# Sequence changes in a minibinder against a DUF551 domain-containing protein

The binder covers a face of the target built from neighboring strands and the loops around them, where aromatic and aliphatic side chains sit among a few charged ones. The target is a DUF551 domain-containing protein from Bacteroidales, and the sequence used may be one domain of it. The binder is a 70-residue minibinder. All structures and outcomes described here were computed; no assay was run.

Target sequence: IVMNMEAKFKVGDRVRVLDCPVMPDAIGKSGIIRHTQGDLYRVEVDGKVIPDYALEADIELIRTQSPWISVTDSLPEVDTIVLTKGAYGYLLCFLSTLGEWETGAYVNEERLGITHWMPIPEFD

Starting design: SFQRYMLRRILNEPEPNDEDGKQTWTLRAYLLDENGDLTEVVAERELPEEEDADYHAIEMIAMLRKEARQ

Two parts of the starting design carried most of the modelled interface. Strand 1 of the binder ran beside target residues Y88 to L91: M6 packed against L91, L7 paired backbone to backbone with Y90, and the R8 and R9 side chains bonded to the backbone of Y88 and of G86 and A87. Helix 1 lay across W68, L83, K85, Y90, M118 and the loop from I120 onward. Its D54 formed a salt bridge with target K85.

## 1. Positions 2, 5, 9 and 54

The first variant combined F to R at position 2, Y to N at position 5, R to S at position 9 and D to N at position 54. With these changes applied, contact with the target was predicted to weaken greatly, so the starting design remained the working design. F2 had rested on target I81, Y5 had lightly touched the strand, R9 had bonded to G86, A87 and Y90, and D54 had held K85. The variant gave no trustworthy bound arrangement, so its new contacts cannot be read. One likely factor was charge: asparagine is neutral and cannot form a salt bridge with K85.

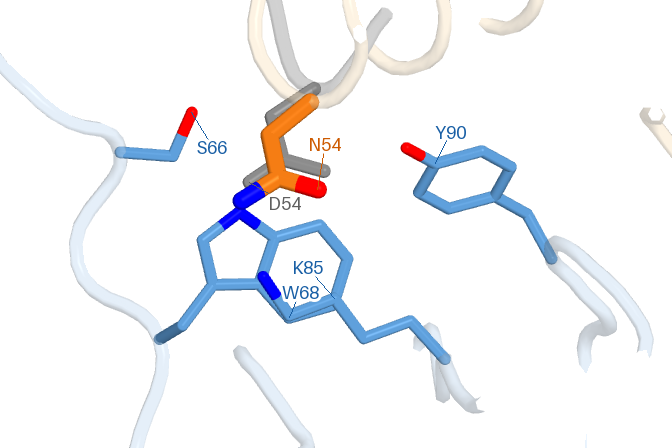
Close-up of D to N at position 54, laid onto the earlier design's pose, with the old side chain gray, the new one orange and target residues S66, W68, K85 and Y90 blue. Here and below, any dashes link polar atoms that lie close in one sampled model; the text counts only contacts that most of the models share.

## 2. Positions 27, 35, 53 and 54

This variant carried L to A at position 27, N to D at position 35, A to K at position 53 and D to M at position 54. Its complex with the target was predicted to be much looser than that of the working design, which stayed as it was. L27 on strand 2 and A53 on helix 1 had both packed against target Y90, while N35 had only brushed Y106. Again the binding mode was too uncertain to interpret. Methionine has no charge to offer K85, which may have contributed.

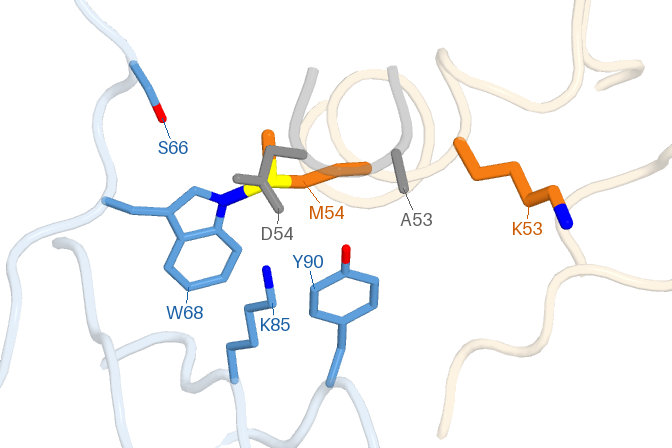
Close-up of D to M at position 54 and A to K at position 53, with target residues S66, W68, K85 and Y90.

## 3. Positions 27 and 66

Here L to F at position 27 was paired with K to N at position 66, on helix 1. The pair seemed to hurt binding in the prediction, and neither change was kept. F27 still packed against target Y90, as L27 had. N66 lost the slight touch K66 had made on F123, and the side-chain bonds from R8 and R9 to the target backbone disappeared. The bulkier phenylalanine may have disturbed the neighboring strand, but the contacts do not settle this.

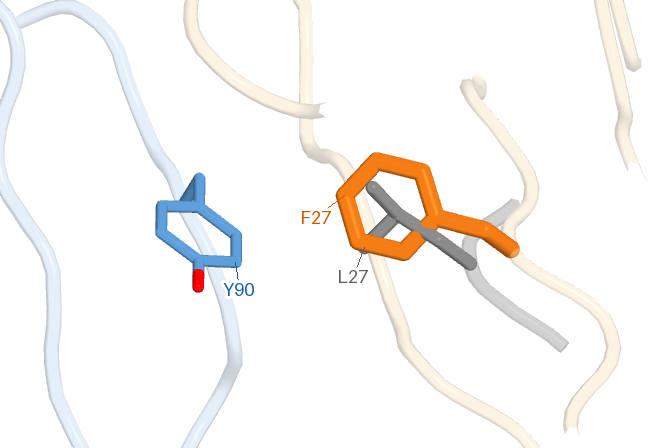
Close-up of L to F at position 27, with target residue Y90.

## 4. Positions 57, 58, 65 and 66

Four helix 1 changes came together: A to L at position 57, I to T at position 58, R to Q at position 65 and K to L at position 66. With them in place, contact with the target was expected to weaken greatly, and the working design was retained. L57 reached W68 and L83 as well as Y90. T58, however, kept only M118 of the three residues I58 had covered, losing W68 and P121. Q65 moved from I120 to L92, and R9 lost its backbone bonds. Threonine's smaller, more polar side chain probably suited this greasy patch less well than isoleucine.

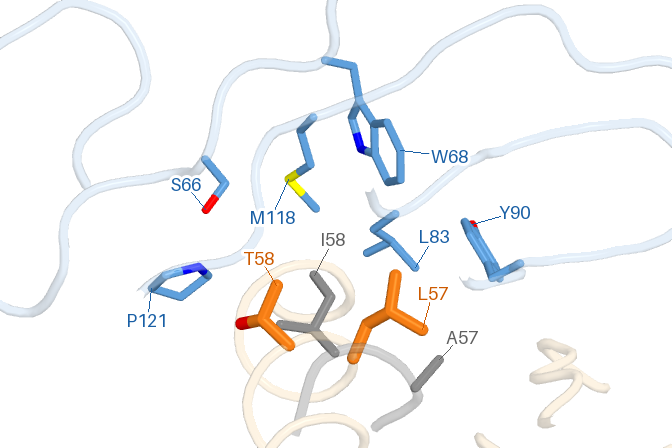
Close-up of I to T at position 58 and A to L at position 57, with target residues S66, W68, L83, Y90, M118 and P121.

## 5. Positions 55 and 69

This variant joined Y to E at position 55 with R to A at position 69, both on helix 1. Its complex was predicted to be tighter than the working design's, so both changes were carried forward. Y55 had packed against target R63, whereas E55 made no steady contact. A69 settled against F123, which R69 had only grazed, and R65 now reached F123 too. The added hydrophobic contact at F123 may have helped, but the two changes were not separated.

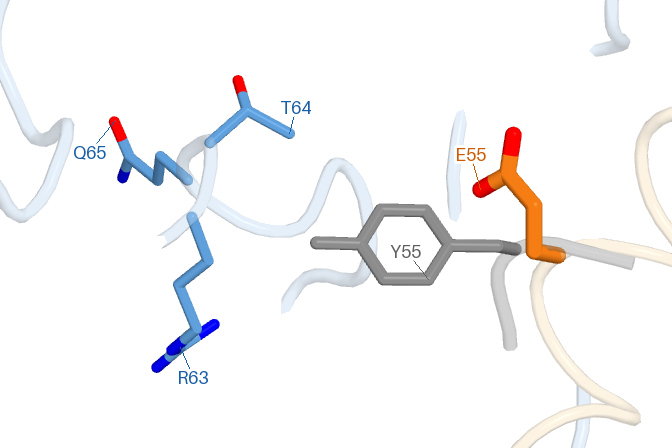
Close-up of Y to E at position 55, with target residues R63, T64 and Q65.

## 6. Positions 53 and 58

The next variant had A to N at position 53 and I to L at position 58. Together they seemed, in the prediction, to hurt binding badly, and the working design did not change. N53 only skimmed Y90, where A53 had packed. L58 kept M118 and P121 but gave up P67 and W68, and R9 lost its bonds to G86, A87 and Y90. Asparagine is larger and more polar than alanine, a plausible handicap against the ring of Y90.

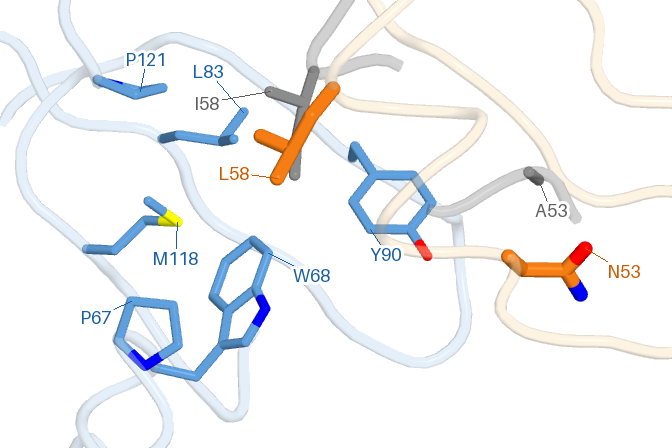
Close-up of I to L at position 58 and A to N at position 53, with target residues P67, W68, L83, Y90, M118 and P121.

## 7. Positions 7, 32, 53 and 58

L to Q at position 7, L to K at position 32, A to V at position 53 and I to V at position 58 were tested together. Contact with the target was predicted to weaken, and none of the four was kept. Q7 exchanged the backbone pairing with Y90 for a side-chain bond to the backbone of G104. K32, in a loop, gained a salt bridge with target E110. V53 and V58 held most of the old contacts, but the binder shifted and M6 left L91. Polar glutamine probably replaced leucine's packing on Y90 poorly, and the new salt bridge did not make up the difference.

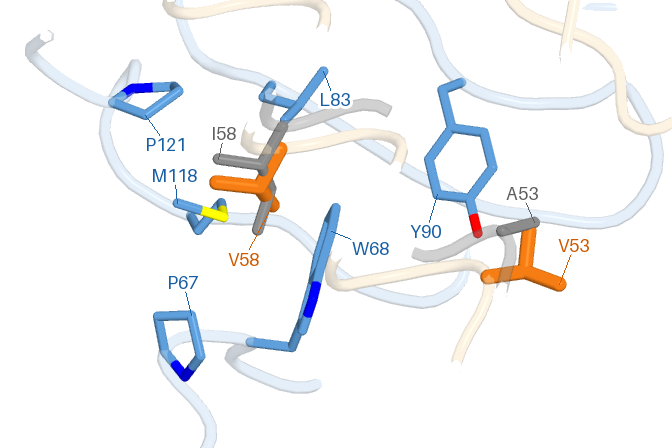
Close-up of I to V at position 58 and A to V at position 53, with target residues P67, W68, L83, Y90, M118 and P121.

## 8. Positions 57 and 58

A to L at position 57 returned, now with I to S at position 58. The resulting complex was predicted to be far looser than the working design's, which carried on. L57 again spread over W68, L83 and Y90, but S58 merely grazed M118 where I58 had covered four residues. The binder shifted, and L27 left Y90. Small, polar serine likely left much of the hydrophobic patch uncovered.

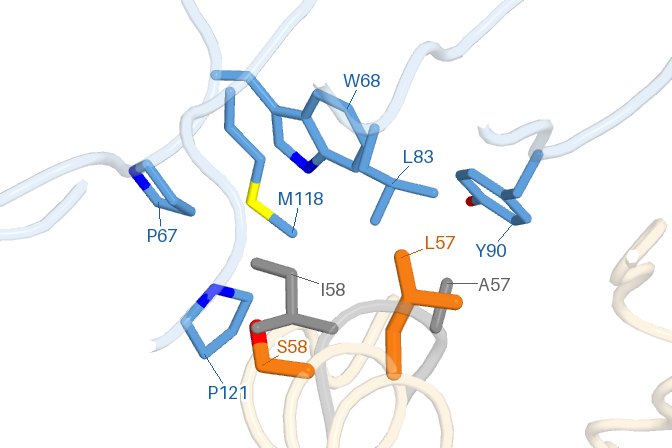
Close-up of I to S at position 58 and A to L at position 57, with target residues P67, W68, L83, Y90, M118 and P121.

## 9. Positions 6, 7, 54 and 62

This variant combined M to L at position 6, L to I at position 7, D to E at position 54 and A to P at position 62. The set seemed strongly harmful to binding in the prediction, and it was set aside. L6 and I7 kept their predecessors' contacts, and P62 packed more firmly against P121, E122 and F123. E54 kept the salt bridge with K85 but bonded to W68 instead of Y90. The binder shifted and R9 lost its bonds. Glutamate's extra length may have mattered, since its charge matches aspartate's.

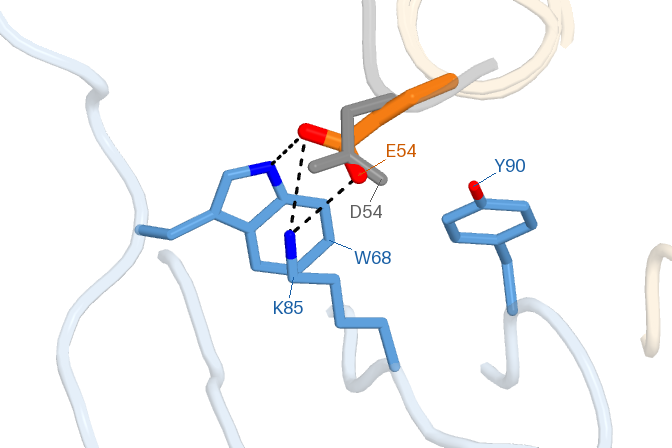
Close-up of D to E at position 54, with target residues W68, K85 and Y90.

## 10. Positions 8 and 9

Two strand 1 arginines changed: R to Q at position 8 and R to W at position 9. Contact with the target was expected to weaken greatly, so both arginines stayed. Q8 brushed Y88 much as R8 had. W9 found no lasting contact, whereas R9 had bonded to G86, A87 and Y90. Tryptophan lacks arginine's charge and much of its hydrogen-bonding capacity, a likely reason for the lost bonds.

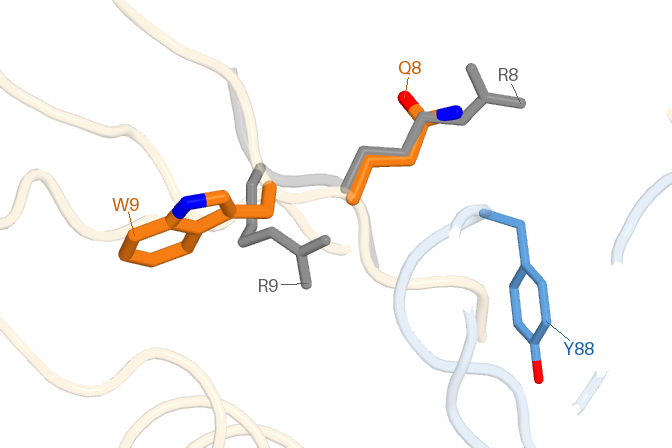
Close-up of R to W at position 9 and R to Q at position 8, with the old binder laid onto the new pose and target residue Y88.

## 11. Positions 53 and 65

A to R at position 53 was joined by R to N at position 65. The complex was predicted to be much looser than with the working design, which was left unaltered. R53 only touched the edge of Y90. N65 gave up R65's packing on F123 and its bond to the backbone of P121, keeping faint touches on L92 and I120. Asparagine's shorter side chain probably explains the reduced reach.

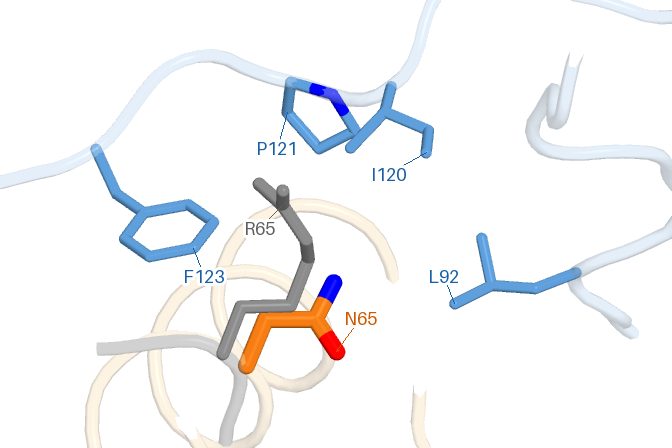
Close-up of R to N at position 65, with target residues L92, I120, P121 and F123.

## 12. Positions 36 and 66

This variant had G to M at position 36, in a loop, and K to R at position 66. The changes seemed not to matter for binding in the prediction, and the working design was kept. M36 packed against T103 in place of G36's backbone pairing with Y106. R66 still packed against F123 but lost K66's contacts with D124. Lysine and arginine share a positive charge, which fits the small effect.

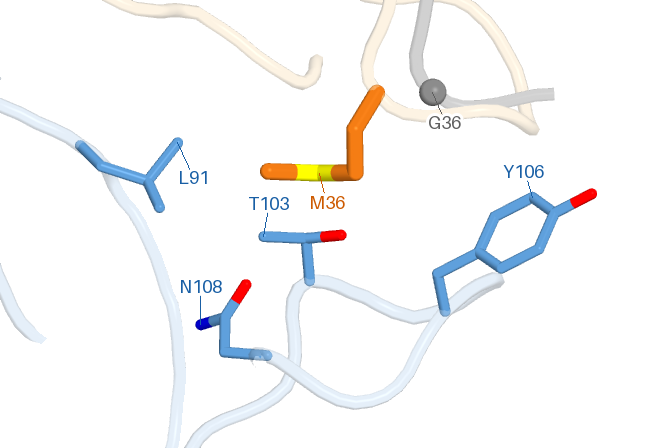
Close-up of G to M at position 36, with the old binder laid onto the new pose and target residues L91, T103, Y106 and N108.

## 13. Positions 9 and 61

R to E at position 9 was combined with I to E at position 61. Contact with the target was predicted to weaken greatly, and neither change was adopted. E9 lost every bond R9 had made and packed against L91 instead. E61 still lay near L83 and P121, and the whole binder shifted, breaking L7's pairing with Y90. A charged glutamate probably sat poorly among the hydrophobic side chains around position 61.

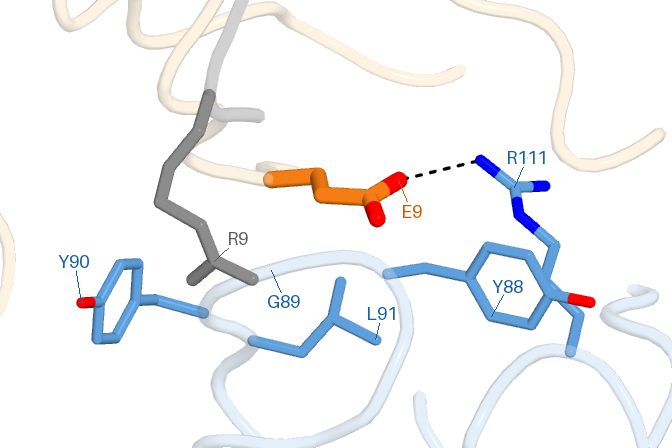
Close-up of R to E at position 9, with the old binder laid onto the new pose and target residues Y88, G89, Y90, L91 and R111.

## 14. Positions 6, 57, 58 and 65

M to L at position 6, A to V at position 57, I to P at position 58 and R to L at position 65 were introduced together. The complex was predicted to be tighter than with the working design, and all four changes were carried forward. L6 covered Y88 and G89 as well as L91, and V57 reached W68 and L83 besides Y90. P58 gained L83 while losing P67 and P121, and L65 kept F123. R4 and R8 gained backbone bonds as R9 lost its own. Added hydrophobic contact may have helped, but L57 had reached the same residues as V57 in much weaker variants, so no single change can be credited.

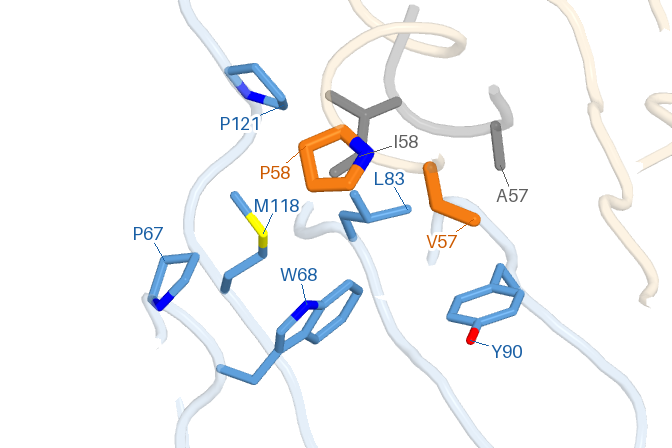
Close-up of I to P at position 58 and A to V at position 57, with target residues P67, W68, L83, Y90, M118 and P121.

## 15. Positions 4 and 6

The next variant carried R to K at position 4 and L to I at position 6. In the prediction the pair seemed to hurt binding, and the working design held. K4 still packed against A105 but lost the bond to the backbone of G104. I6 kept Y88 and L91 but not G89, and E34 lost its backbone pairing with Y106. Lysine has fewer hydrogen-bonding groups than arginine, which may account for the missing bond.

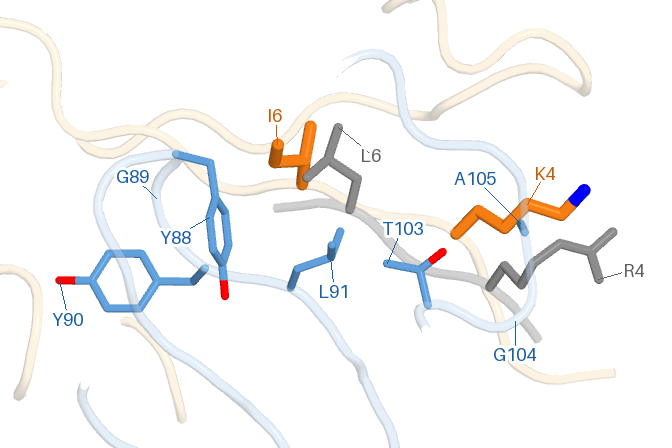
Close-up of L to I at position 6 and R to K at position 4, with target residues Y88, G89, Y90, L91, T103, G104 and A105.

## 16. Positions 6, 53, 55 and 58

Four changes were combined: L to R at position 6, A to E at position 53, E to K at position 55 and P to K at position 58. Contact with the target was predicted to weaken greatly, and all four were dropped. R6 and E53 each gained a hydrogen bond, to the Y88 backbone and to Y90. K55 lost the salt bridge E55 had formed with target R63 in the working design, and K58 no longer covered W68 and L83. Lysine and R63 are both positively charged and would be expected to repel.

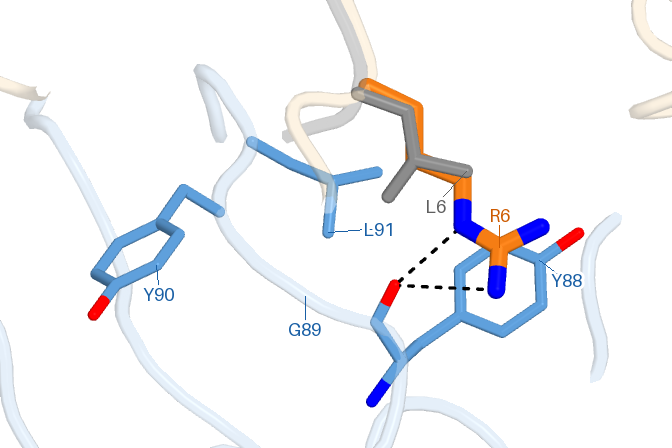
Close-up of L to R at position 6, with target residues Y88, G89, Y90 and L91.

## 17. Positions 55 and 58

E to R at position 55 was paired with P to L at position 58. The complex was predicted to be much looser than with the working design, so E55 and P58 remained. R55 made no steady contact, ending the salt bridge with R63. L58 kept M118 and added P121 but left W68 and L83, while A53 lost Y90 and D54 moved off K85. Like charges at position 55 and R63 again offer a plausible cause.

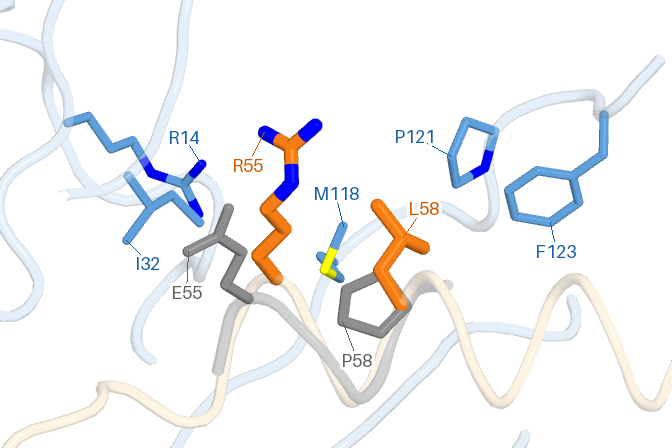
Close-up of P to L at position 58 and E to R at position 55, with the old binder laid onto the new pose and target residues R14, I32, M118, P121 and F123.

## 18. Positions 53 and 65

A to R at position 53 appeared again, this time with L to V at position 65. The pair seemed strongly harmful to binding in the prediction and was not kept. V65 packed against F123 just as L65 had. R53 lost Y90 altogether, and E55 lost both its packing and its salt bridge with R63. Arginine's size and charge probably fitted poorly where small alanine had packed.

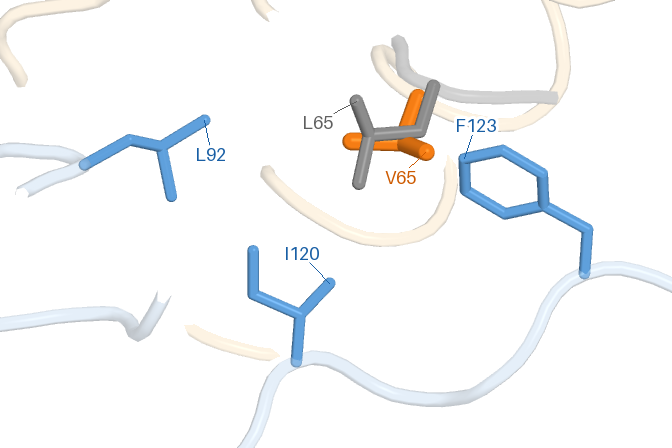
Close-up of L to V at position 65, with target residues L92, I120 and F123.

## 19. Positions 37 and 48

This variant had D to R at position 37 and P to F at position 48, both in loops. Contact with the target was predicted to persist essentially unchanged, and the working design stood. None of the four side chains, old or new, made steady contact with the target, which fits the lack of effect.

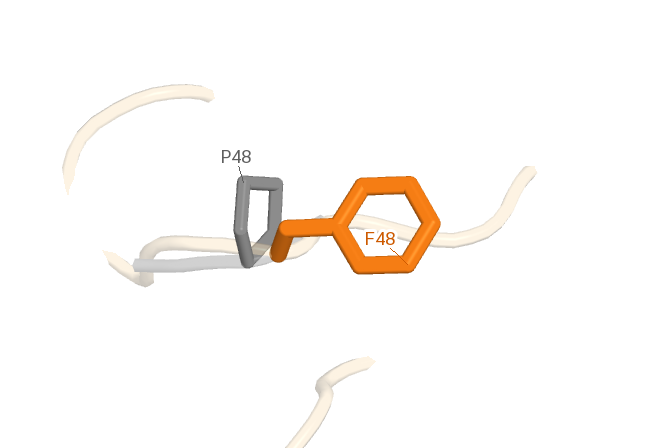
Close-up of P to F at position 48, with no target residue close enough to be drawn.

## The final design

The best design by prediction was the one reached in variant 14. It differed from the start by L6, E55, V57, P58, L65 and A69.

Final design: SFQRYLLRRILNEPEPNDEDGKQTWTLRAYLLDENGDLTEVVAERELPEEEDADEHVPEMIAMLLKEAAQ

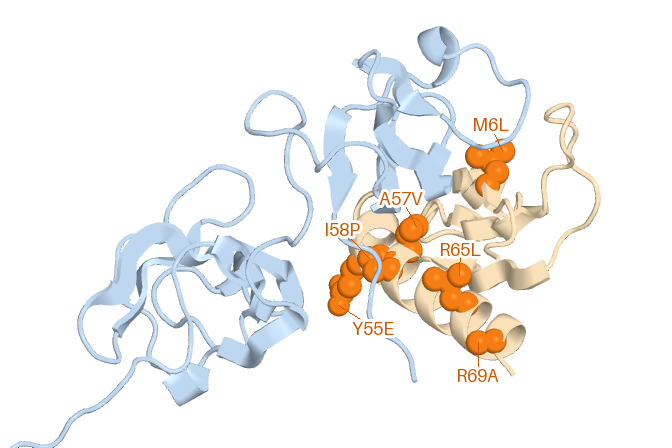
The whole final complex, with the target pale blue, the binder pale orange and the side chains that differ from the start shown as orange spheres.

## What this target wants from a binder

The predictions favor a hydrophobic strand 1 beside target Y88 to L91, with leucine at positions 6 and 7. Arginine or isoleucine at 6, and glutamine or isoleucine at 7, appeared only in weaker variants, though always alongside other changes. L6 itself featured in both a weaker and a stronger variant, so its surroundings matter. Arginine is favored at position 4. At position 9, serine, tryptophan and glutamate all accompanied large losses, yet the final design lacks R9's earlier bonds, so arginine's value there remains unclear.

On helix 1, alanine is favored at position 53 against Y90; every replacement came with a loss. Aspartate is favored at 54, near K85, since even glutamate fared worse in company. Glutamate suits position 55, opposite R63, where lysine and arginine should be avoided. Valine at 57 and proline at 58 worked as part of a set, while small polar residues or lysine at 58 are best avoided. Position 61 appears to want a hydrophobic residue. Near F123, the best design used leucine at 65 and alanine at 69, though neither was tested alone. Positions 37 and 48 seem free to vary.